Interviewer: What is the target?

Designer: Subunit IIA of a PTS fructose transporter, from a gammaproteobacterium.

Interviewer: And where does our 72-residue minibinder sit? Here are the sequences.

Target: MILPKLVTEKFILLNQKSNSKKNVLELISSYLQKEIKIKKDTVFENLYAREKLGTTALGNGVALPHARIDSLKTTQTLLLQLASGIDFDAVDGKKVDVIFVLLVPNVNSDNHVKMLAEIATILDNKQTVKKIRKAKKTQEIISILNSSQN

Starting binder: MPSMRRIVFRLRMGLIFLDIMGLSPEQVRQFREAFERRKPYFEELLRNAEENVDSRALRDVIERIERALRRQ

The two are predicted to dock like this:
């Protein structure tokens, strides 16, 4: 499995406070600049440009903001659980409180297909999403991602 | 037959695939052809469906994929 190797403890943010789509993308961008030394304006501009083409909300309080970023060397993920839901322009009208960020380098990789399939399996499972929404510790998220009991 | 909600989810994953994969023109053409072949089935589902969250979501994701393909 590719995803558990990417979504490690420092890339899981629980109980985060944000009040808008724009603010959460700024939070993501600032965090990644700190943790992986990528310019925050580059992250924000690419994520926001993608959002302007239409929401990345998937329904049931989940969103998957994503972008291709030239300056990345490797794929970057970040899982956010928000303390309260925010408006993400979801078609189902539900506020989003679980956000899975996916940033990929411009170099094509067969691993992108496998990783997207793993993300899809997690986010398509209502019970798995419910566990993520209720998690209090990052180790609970790590256990969910490593689970083979689906 | 998969539910409308499941179809929407799969189409949304397809849209993300278009966004993150640097597809060649031939790969885009193959994606477009597969989508266009299935589109009449999706439209029939919409004609037979009650207006609800699922039917609005299906209509929305079809439109977003069409726009994404035009940008290719």
């Amino acid at each position: 499995m590719i995803l558990p190797k990417l979504v490690t403890e420092k890339f899981i943010l629980l109980n985060q406070k944000s009040n808008s789509k724009k603010n959460v993308l700024e939070l993501i961008s600032s965090y990644l600049q700190k943790e992986i030394k990528i310019k925050k304006d580059t992250v924000f501009e690419n994520l926001y440009a993608r959002e302007k083409l239409g929401t990345t909300a998937l329904g049931n309080g989940v969103a998957l903001p994503h972008a291709r970023i030239d300056s990345l060397k490797t794929t970057q993920t970040l899982l956010l659980q928000l303390a309260s839901g925010i408006d993400f322009d979801a078609v189902d009208g539900k506020k989003v409180d679980v956000i899975f960020v996916l940033l990929v380098p411009n170099v094509n990789s067969d691993n992108h297909v496998k990783m997207l399939a793993e993300i899809a399996t997690i986010l398509d499972n209502k019970q798995t999403v419910k566990k993520i929404r209720k998690a209090k510790k990052t180790q609970e998220i790590i256990s969910i991602l490593n689970s083979s009991q689906n | 037959m998969p539910s409308m909600r499941r179809i929407v989810f799969r189409l949304r994953m397809g849209l993300i695939f278009l966004d993150i994969m640097g597809l060649s023109p031939e790969q885009v053409r193959q994606f477009r052809e597969a989508f266009e072949r299935r589109k009449p089935y999706f439209e029939e589902l919409l004609r037979n469906a009650e207006e609800n969250v699922d039917s609005r979501a299906l209509r929305d994701v079809i439109e977003r994929i069409e726009r994404a393909l035009r940008r290719q």

Designer: The binder's first helix lies along a hydrophobic patch including target L58, L64, L116 and A120, flanked by R50, H66 and D124. Its third helix reaches target L53, G54, V91 and D92. Every structure and outcome here is computed, and none is measured.

Interviewer: In the first round, how would R6K+F9M+I20R+R56Q change predicted engagement?

Designer: It weakens sharply, leaving no reliable pose. Binder F9 normally rests on target A120, L123 and D124, and I20 on H66 and V104. Forcing a charge into that second, snug spot may be costly, though the mutations can't be separated.

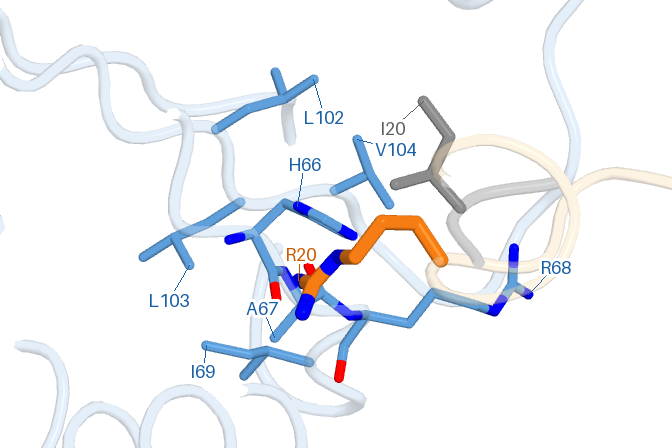
I20R overlaid on the earlier pose near target H66 and V104, with the old side chain gray, the new one orange and the target blue. Throughout, dashed lines are the polar contacts of just the one model drawn; the discussion ignores those that don't recur across predictions.

Interviewer: Were the binder to carry R12V+A57G+R64E, how would it fare?

Designer: Likely far worse than the working design, still our starting sequence. Binder positions 12 and 64 lose hydrogen bonds to the backbone of target L58 and L53, although E64 gains a salt bridge to target R50. Valine and glycine may also destabilize the helices.

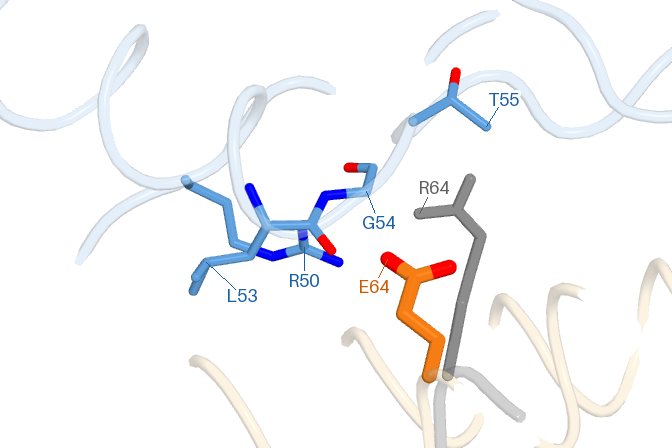
R64E beside target R50, L53 and G54.

Interviewer: Is R6E+F9Y+L15D expected to enhance or reduce affinity?

Designer: To reduce it greatly. Binder position 6 loses its salt bridge to target D124, while D15 gains one to R50. Binder Y9 hydrogen-bonds to the backbone of target A120 and D124 but leaves L123, perhaps a poor trade for hydrophobic contact.

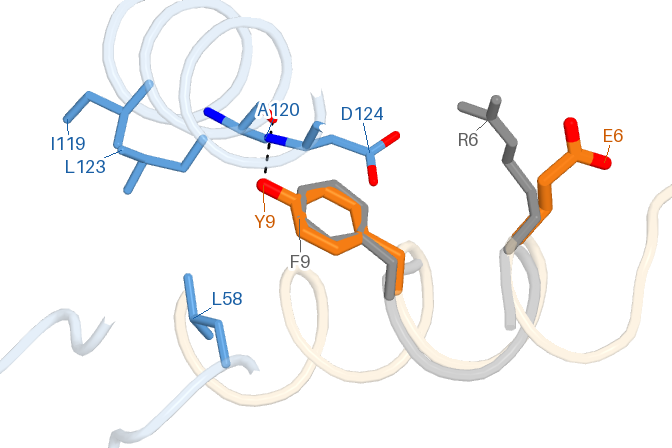
F9Y and R6E near target A120, L123 and D124.

Interviewer: If we introduce R6N+F9Y+M13F+L15R, should we expect improvement?

Designer: No, expect a steep decline, with no dependable pose. Binder F9 is replaced again, and arginine at 15 could repel target R50. The effect of M13F, facing target L58 and A120, can't be read separately.

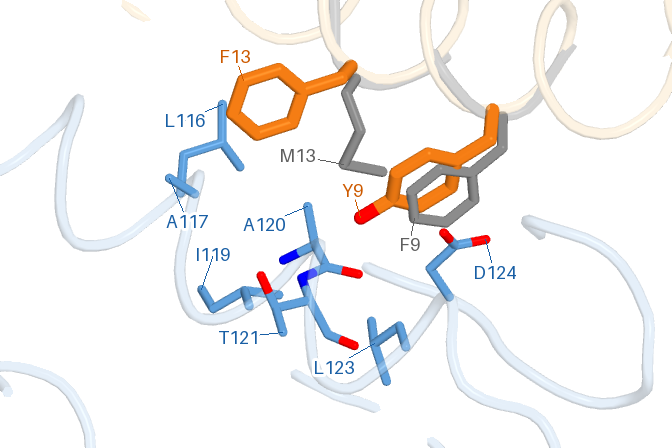
M13F and F9Y overlaid on the earlier pose near target A120, L123 and D124.

Interviewer: Is R6M+F9W+I16V+D19W expected to increase affinity?

Designer: No, a large decrease is expected, and the pose is uncertain. Tryptophan can't keep binder D19's salt bridge to target R50, and may be too bulky at 9. Valine also shortens binder I16, which lies against target L64, H66 and L116.

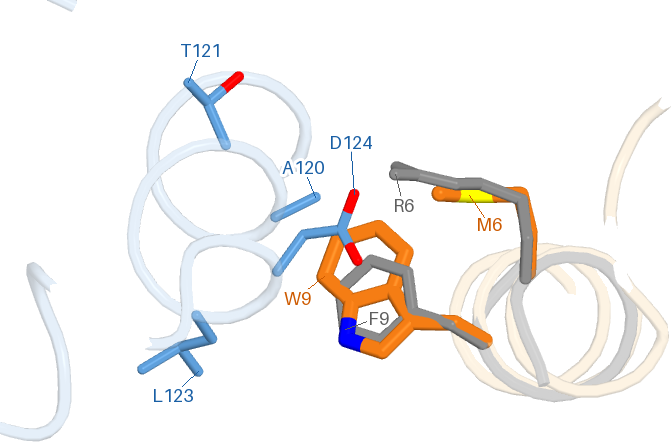
F9W and R6M overlaid on the earlier pose near target A120, L123 and D124.

Interviewer: What would R12M+M13F+G22V do to modelled engagement?

Designer: It strengthens, and this becomes the working design. Binder F13 keeps methionine's contacts with target L58 and A120 and adds L64, L116 and I119, suggesting the ring fills the hydrophobic patch better. Binder M12 loses a hydrogen bond but stays on target L58. Binder V22 keeps its backbone bond to target N108 and adds contact with R68 and N106. The credit belongs to the set.

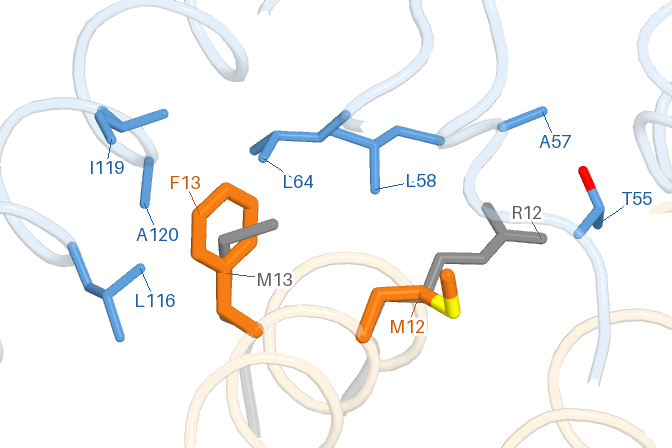
M13F and R12M among target L58, L64, L116, I119 and A120.

Interviewer: How would that design fare with R6E+F17Y+D60Y?

Designer: Likely on par, so it stays unchanged. Binder D60 only grazes target V91, whereas Y60 covers G54, T55 and V91 and hydrogen-bonds to the T55 backbone. Against that, binder E6 loses the bridge to target D124, and Y17 keeps V113 but leaves L116. These may cancel.

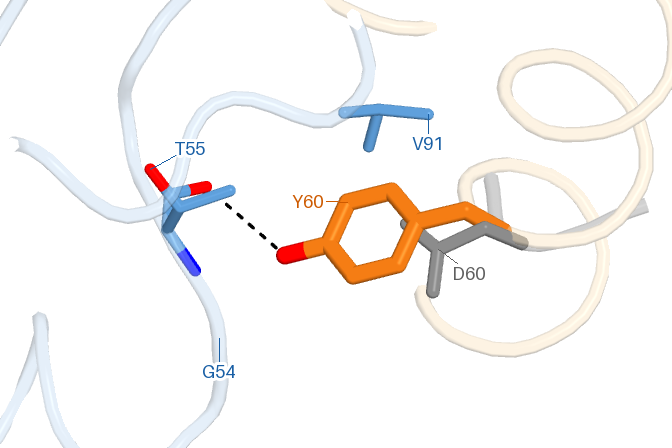
D60Y beside target G54, T55 and V91.

Interviewer: Would you expect R6N+I20W+V22L to raise or lower affinity?

Designer: To lower it severely, with no trustworthy pose. Binder I20 fits among target H66, V104 and L116, where tryptophan may lack room. Leucine could also disturb binder position 22's fit against target R68 and N106.

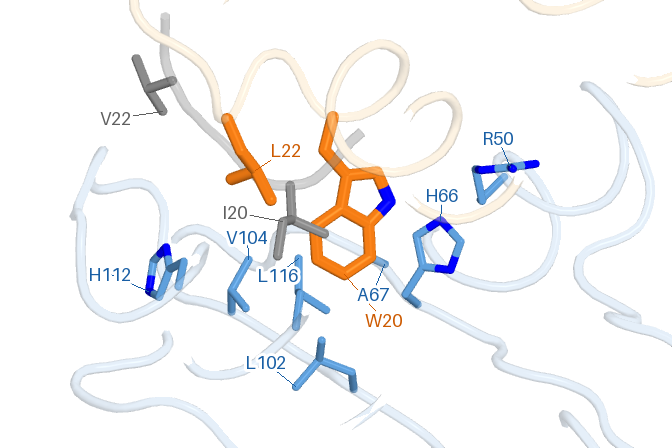
I20W and V22L with target H66, V104, H112 and L116.

Interviewer: Should we expect improvement from F13W+R67K+R71H?

Designer: No, expect a decline. Binder W13 touches the same target residues as phenylalanine, but neighboring F9 loses A120, possibly through crowding. Binder positions 67 and 71 also let go of target L53.

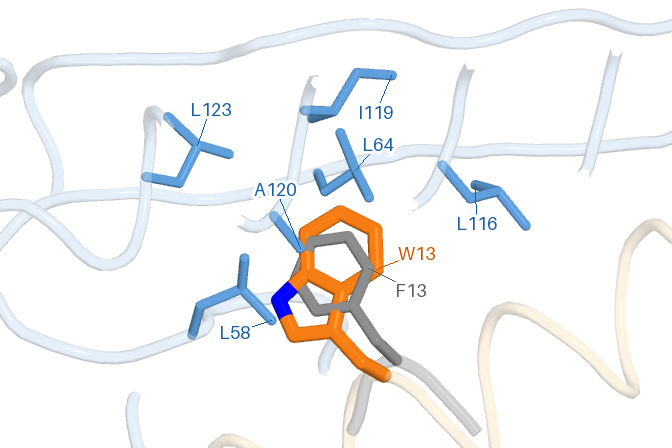
F13W among target L58, L64, L116, I119 and A120.

Interviewer: Is an affinity increase expected from F9R+A57D+D60Y?

Designer: No, a decrease is. Binder R9 forms a salt bridge with target D124 but abandons A120 and L123, and D57 puts a charge against hydrophobic target V91. Either could outweigh the contacts binder Y60 adds.

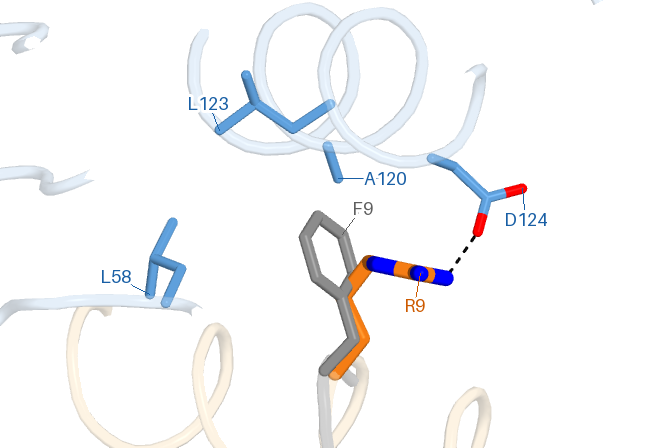
F9R near target A120, L123 and D124.

Interviewer: How would F9Q+D19E+R67I change predicted engagement?

Designer: It weakens greatly. Binder Q9 only brushes target L58 and D124, giving up the ring's packing. The longer E19 keeps its bonds to target R50 and H66 but loses packing on H66 and a backbone bond to R68. Binder I67 makes no lasting contact.

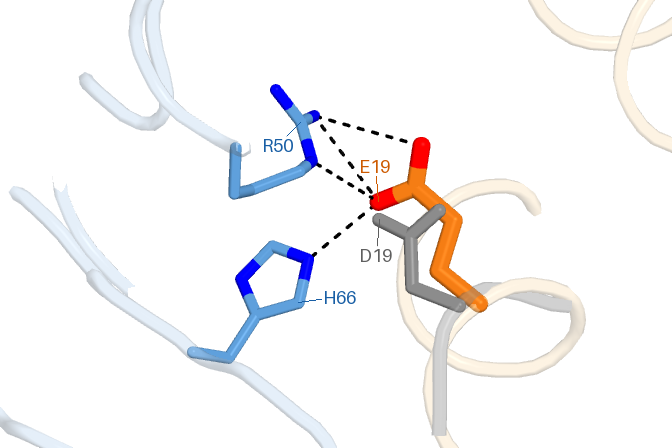
D19E beside target R50 and H66.

Interviewer: Were it to carry V53H+R64N+R67F, how would it compare?

Designer: Likely level with the working design, which stands. Binder H53 still rests on target D92, and F67, like arginine, skims L53. Binder N64 loses hydrogen bonds to the backbone of target G54 and T55, but also removes a positive charge near R50, which may compensate.

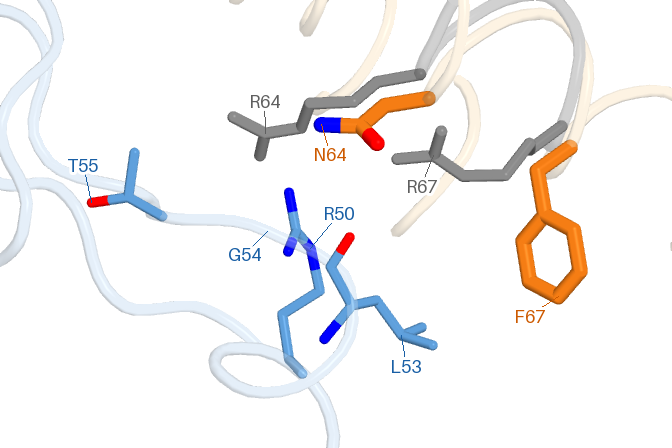
R64N and R67F near target R50, L53, G54 and T55.

Interviewer: Is Q27E+R56K+R67Q expected to enhance or reduce affinity?

Designer: Neither, so we keep the working design. Binder position 27 has no steady target contact either way, K56 leans more on target V91, and Q67 drops a faint touch on L53. These positions look peripheral.

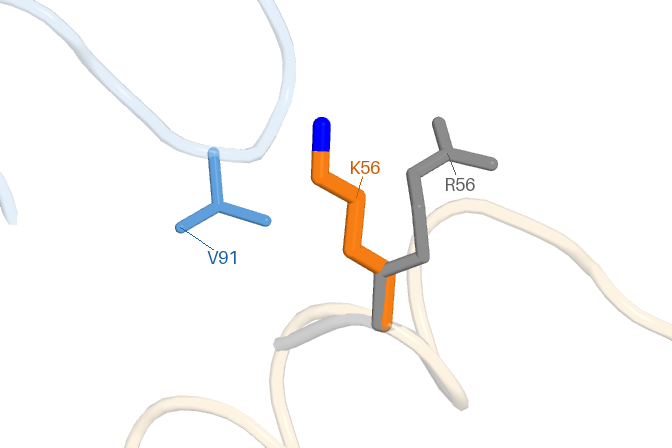
R56K beside target V91.

Interviewer: If we introduce R6L+F17H+L18V+I20V, should the binder improve?

Designer: No, expect a large decline and no reliable pose. Binder F17 normally covers target V113 and L116, and histidine is more polar. Valine at 20 may underfill the space beside target H66 and V104.

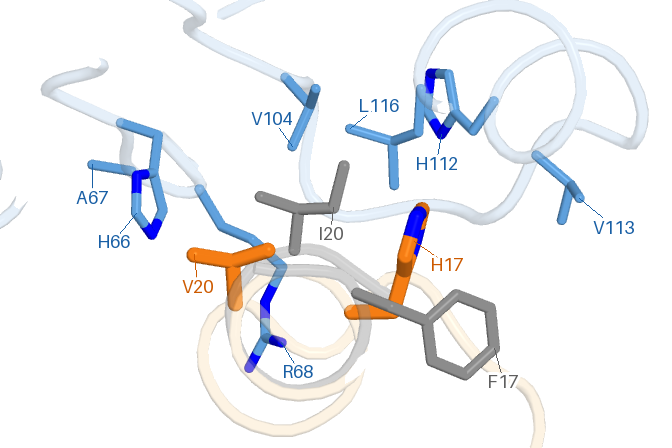
I20V and F17H overlaid on the earlier pose near target H66, V104, V113 and L116.

Interviewer: Is R6E+F13M+F42Y+R64M expected to increase affinity?

Designer: No real change is expected, and the working design stays. Binder M13 retains only target L64 and A120, E6 loses D124, and Y42 is off the interface. Binder M64 gives up hydrogen bonds but removes the charge near target R50. That might offset the losses, but the contacts don't fully explain the tie.

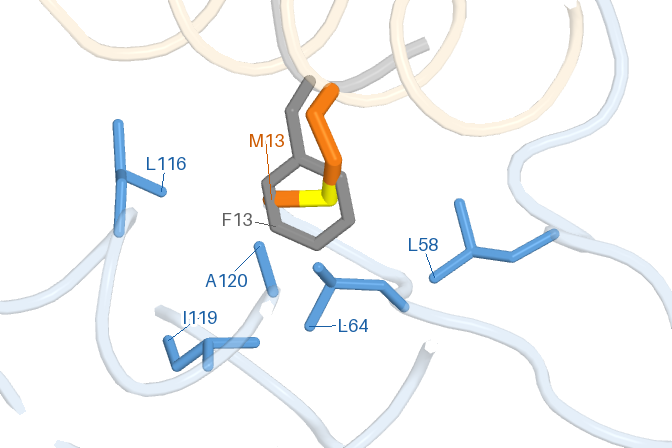
F13M among target L58, L64, L116, I119 and A120.

Interviewer: How would modelled engagement respond to L18Q+I20Q+Q27H+R64Y?

Designer: It weakens drastically, and the pose is uncertain. Glutamine puts a polar group where binder I20 meets target V104 and L116. Every replacement of I20 so far accompanies a lost pose, suggesting a need for both its shape and its hydrophobicity, though none comes alone.

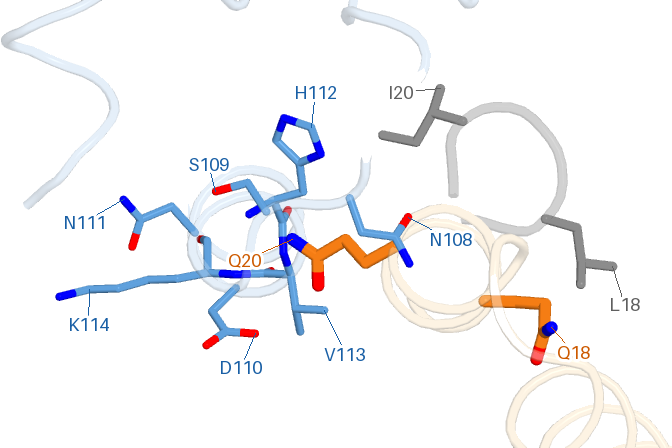
I20Q and L18Q overlaid on the earlier pose near target N108, H112 and V113.

Interviewer: How would the binder fare with R6E+R10A+D60Y+R64M?

Designer: Likely better, and this becomes the working design. Binder Y60 again covers target G54, T55 and V91 and bonds to the T55 backbone. Binder M64 makes little contact but removes the charge near target R50. Neither E6 nor A10 holds the target, so the D124 salt bridge seems dispensable. Y60 and M64 each appear in earlier ties, so the gain may depend on the combination.

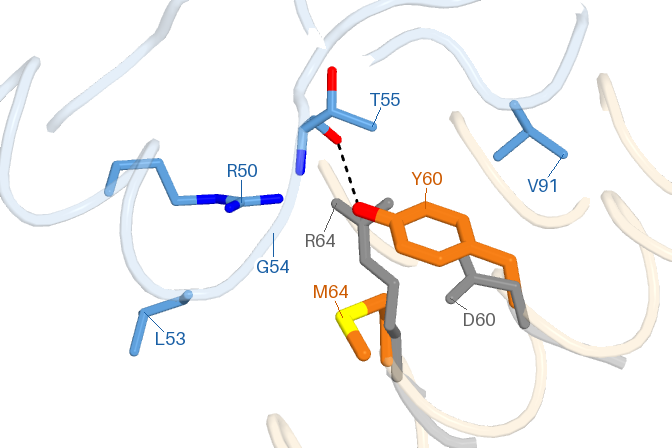
R64M and D60Y near target R50, G54, T55 and V91.

Interviewer: Is F13W+L15F+I16V+R71Y expected to enhance or reduce affinity?

Designer: To reduce it greatly. Binder W13 gains a hydrogen bond to target D124 but leaves L116, while F9 loses A120 and L123, again suggesting crowding. Binder V16 trades target H66 for L64, and Y71 releases L53. Binder F15's new packing on target R50 apparently can't compensate.

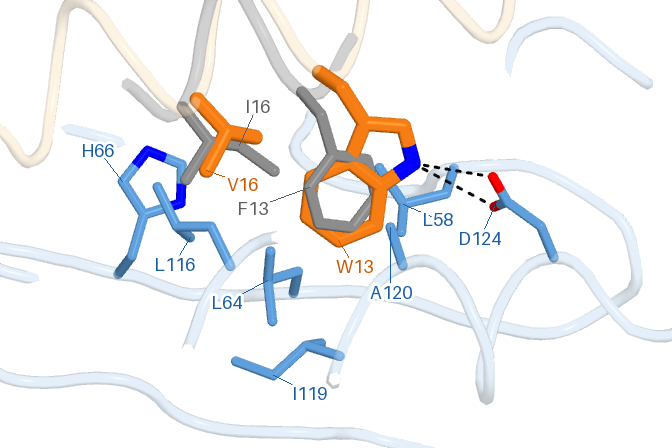
F13W and I16V near target L58, L64, H66, L116 and D124.

Interviewer: Which design comes out best overall?

Designer: The one carrying R6E+R10A+R12M+M13F+G22V+D60Y+R64M. It is predicted to bind better than the start, with a confidently modelled interface.

Final binder: MPSMREIVFALMFGLIFLDIMVLSPEQVRQFREAFERRKPYFEELLRNAEENVDSRALRYVIEMIERALRRQ

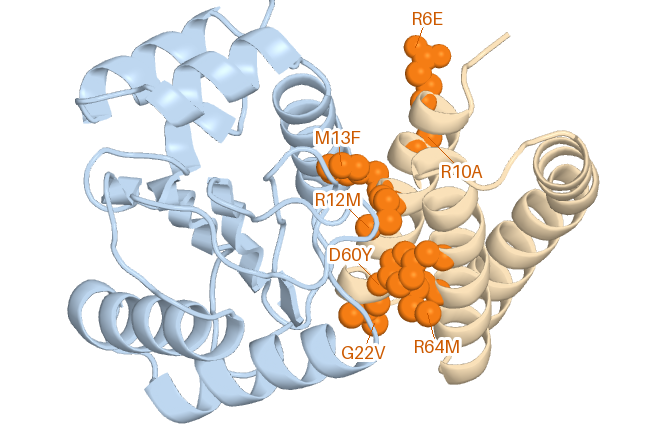
The final complex, with the target pale blue, the binder pale orange and side chains that differ from the start as orange spheres.

Interviewer: So what does this target want from a binder?

Designer: The predictions favor a hydrophobic face on the first helix, though grouped mutations make each preference an inference. Keep binder F9 on target A120 and L123, and I20 against H66, V104 and L116. Phenylalanine suits binder position 13, amid target L58, L64 and I119, though methionine is tolerated in one combination. Binder I16 and F17 continue that face, D19 supplies a short acidic partner for target R50 and H66, and M12 and V22 add packing alongside.

On the third helix, they favor binder Y60 over target G54, T55 and V91, together with uncharged M64, while R71 stays on target L53. Avoid replacing binder F9 or I20, putting tryptophan at 13, shortening I16 or enlarging D19. Above all, the predictions discourage trading hydrophobic packing for a new salt bridge or hydrogen bond.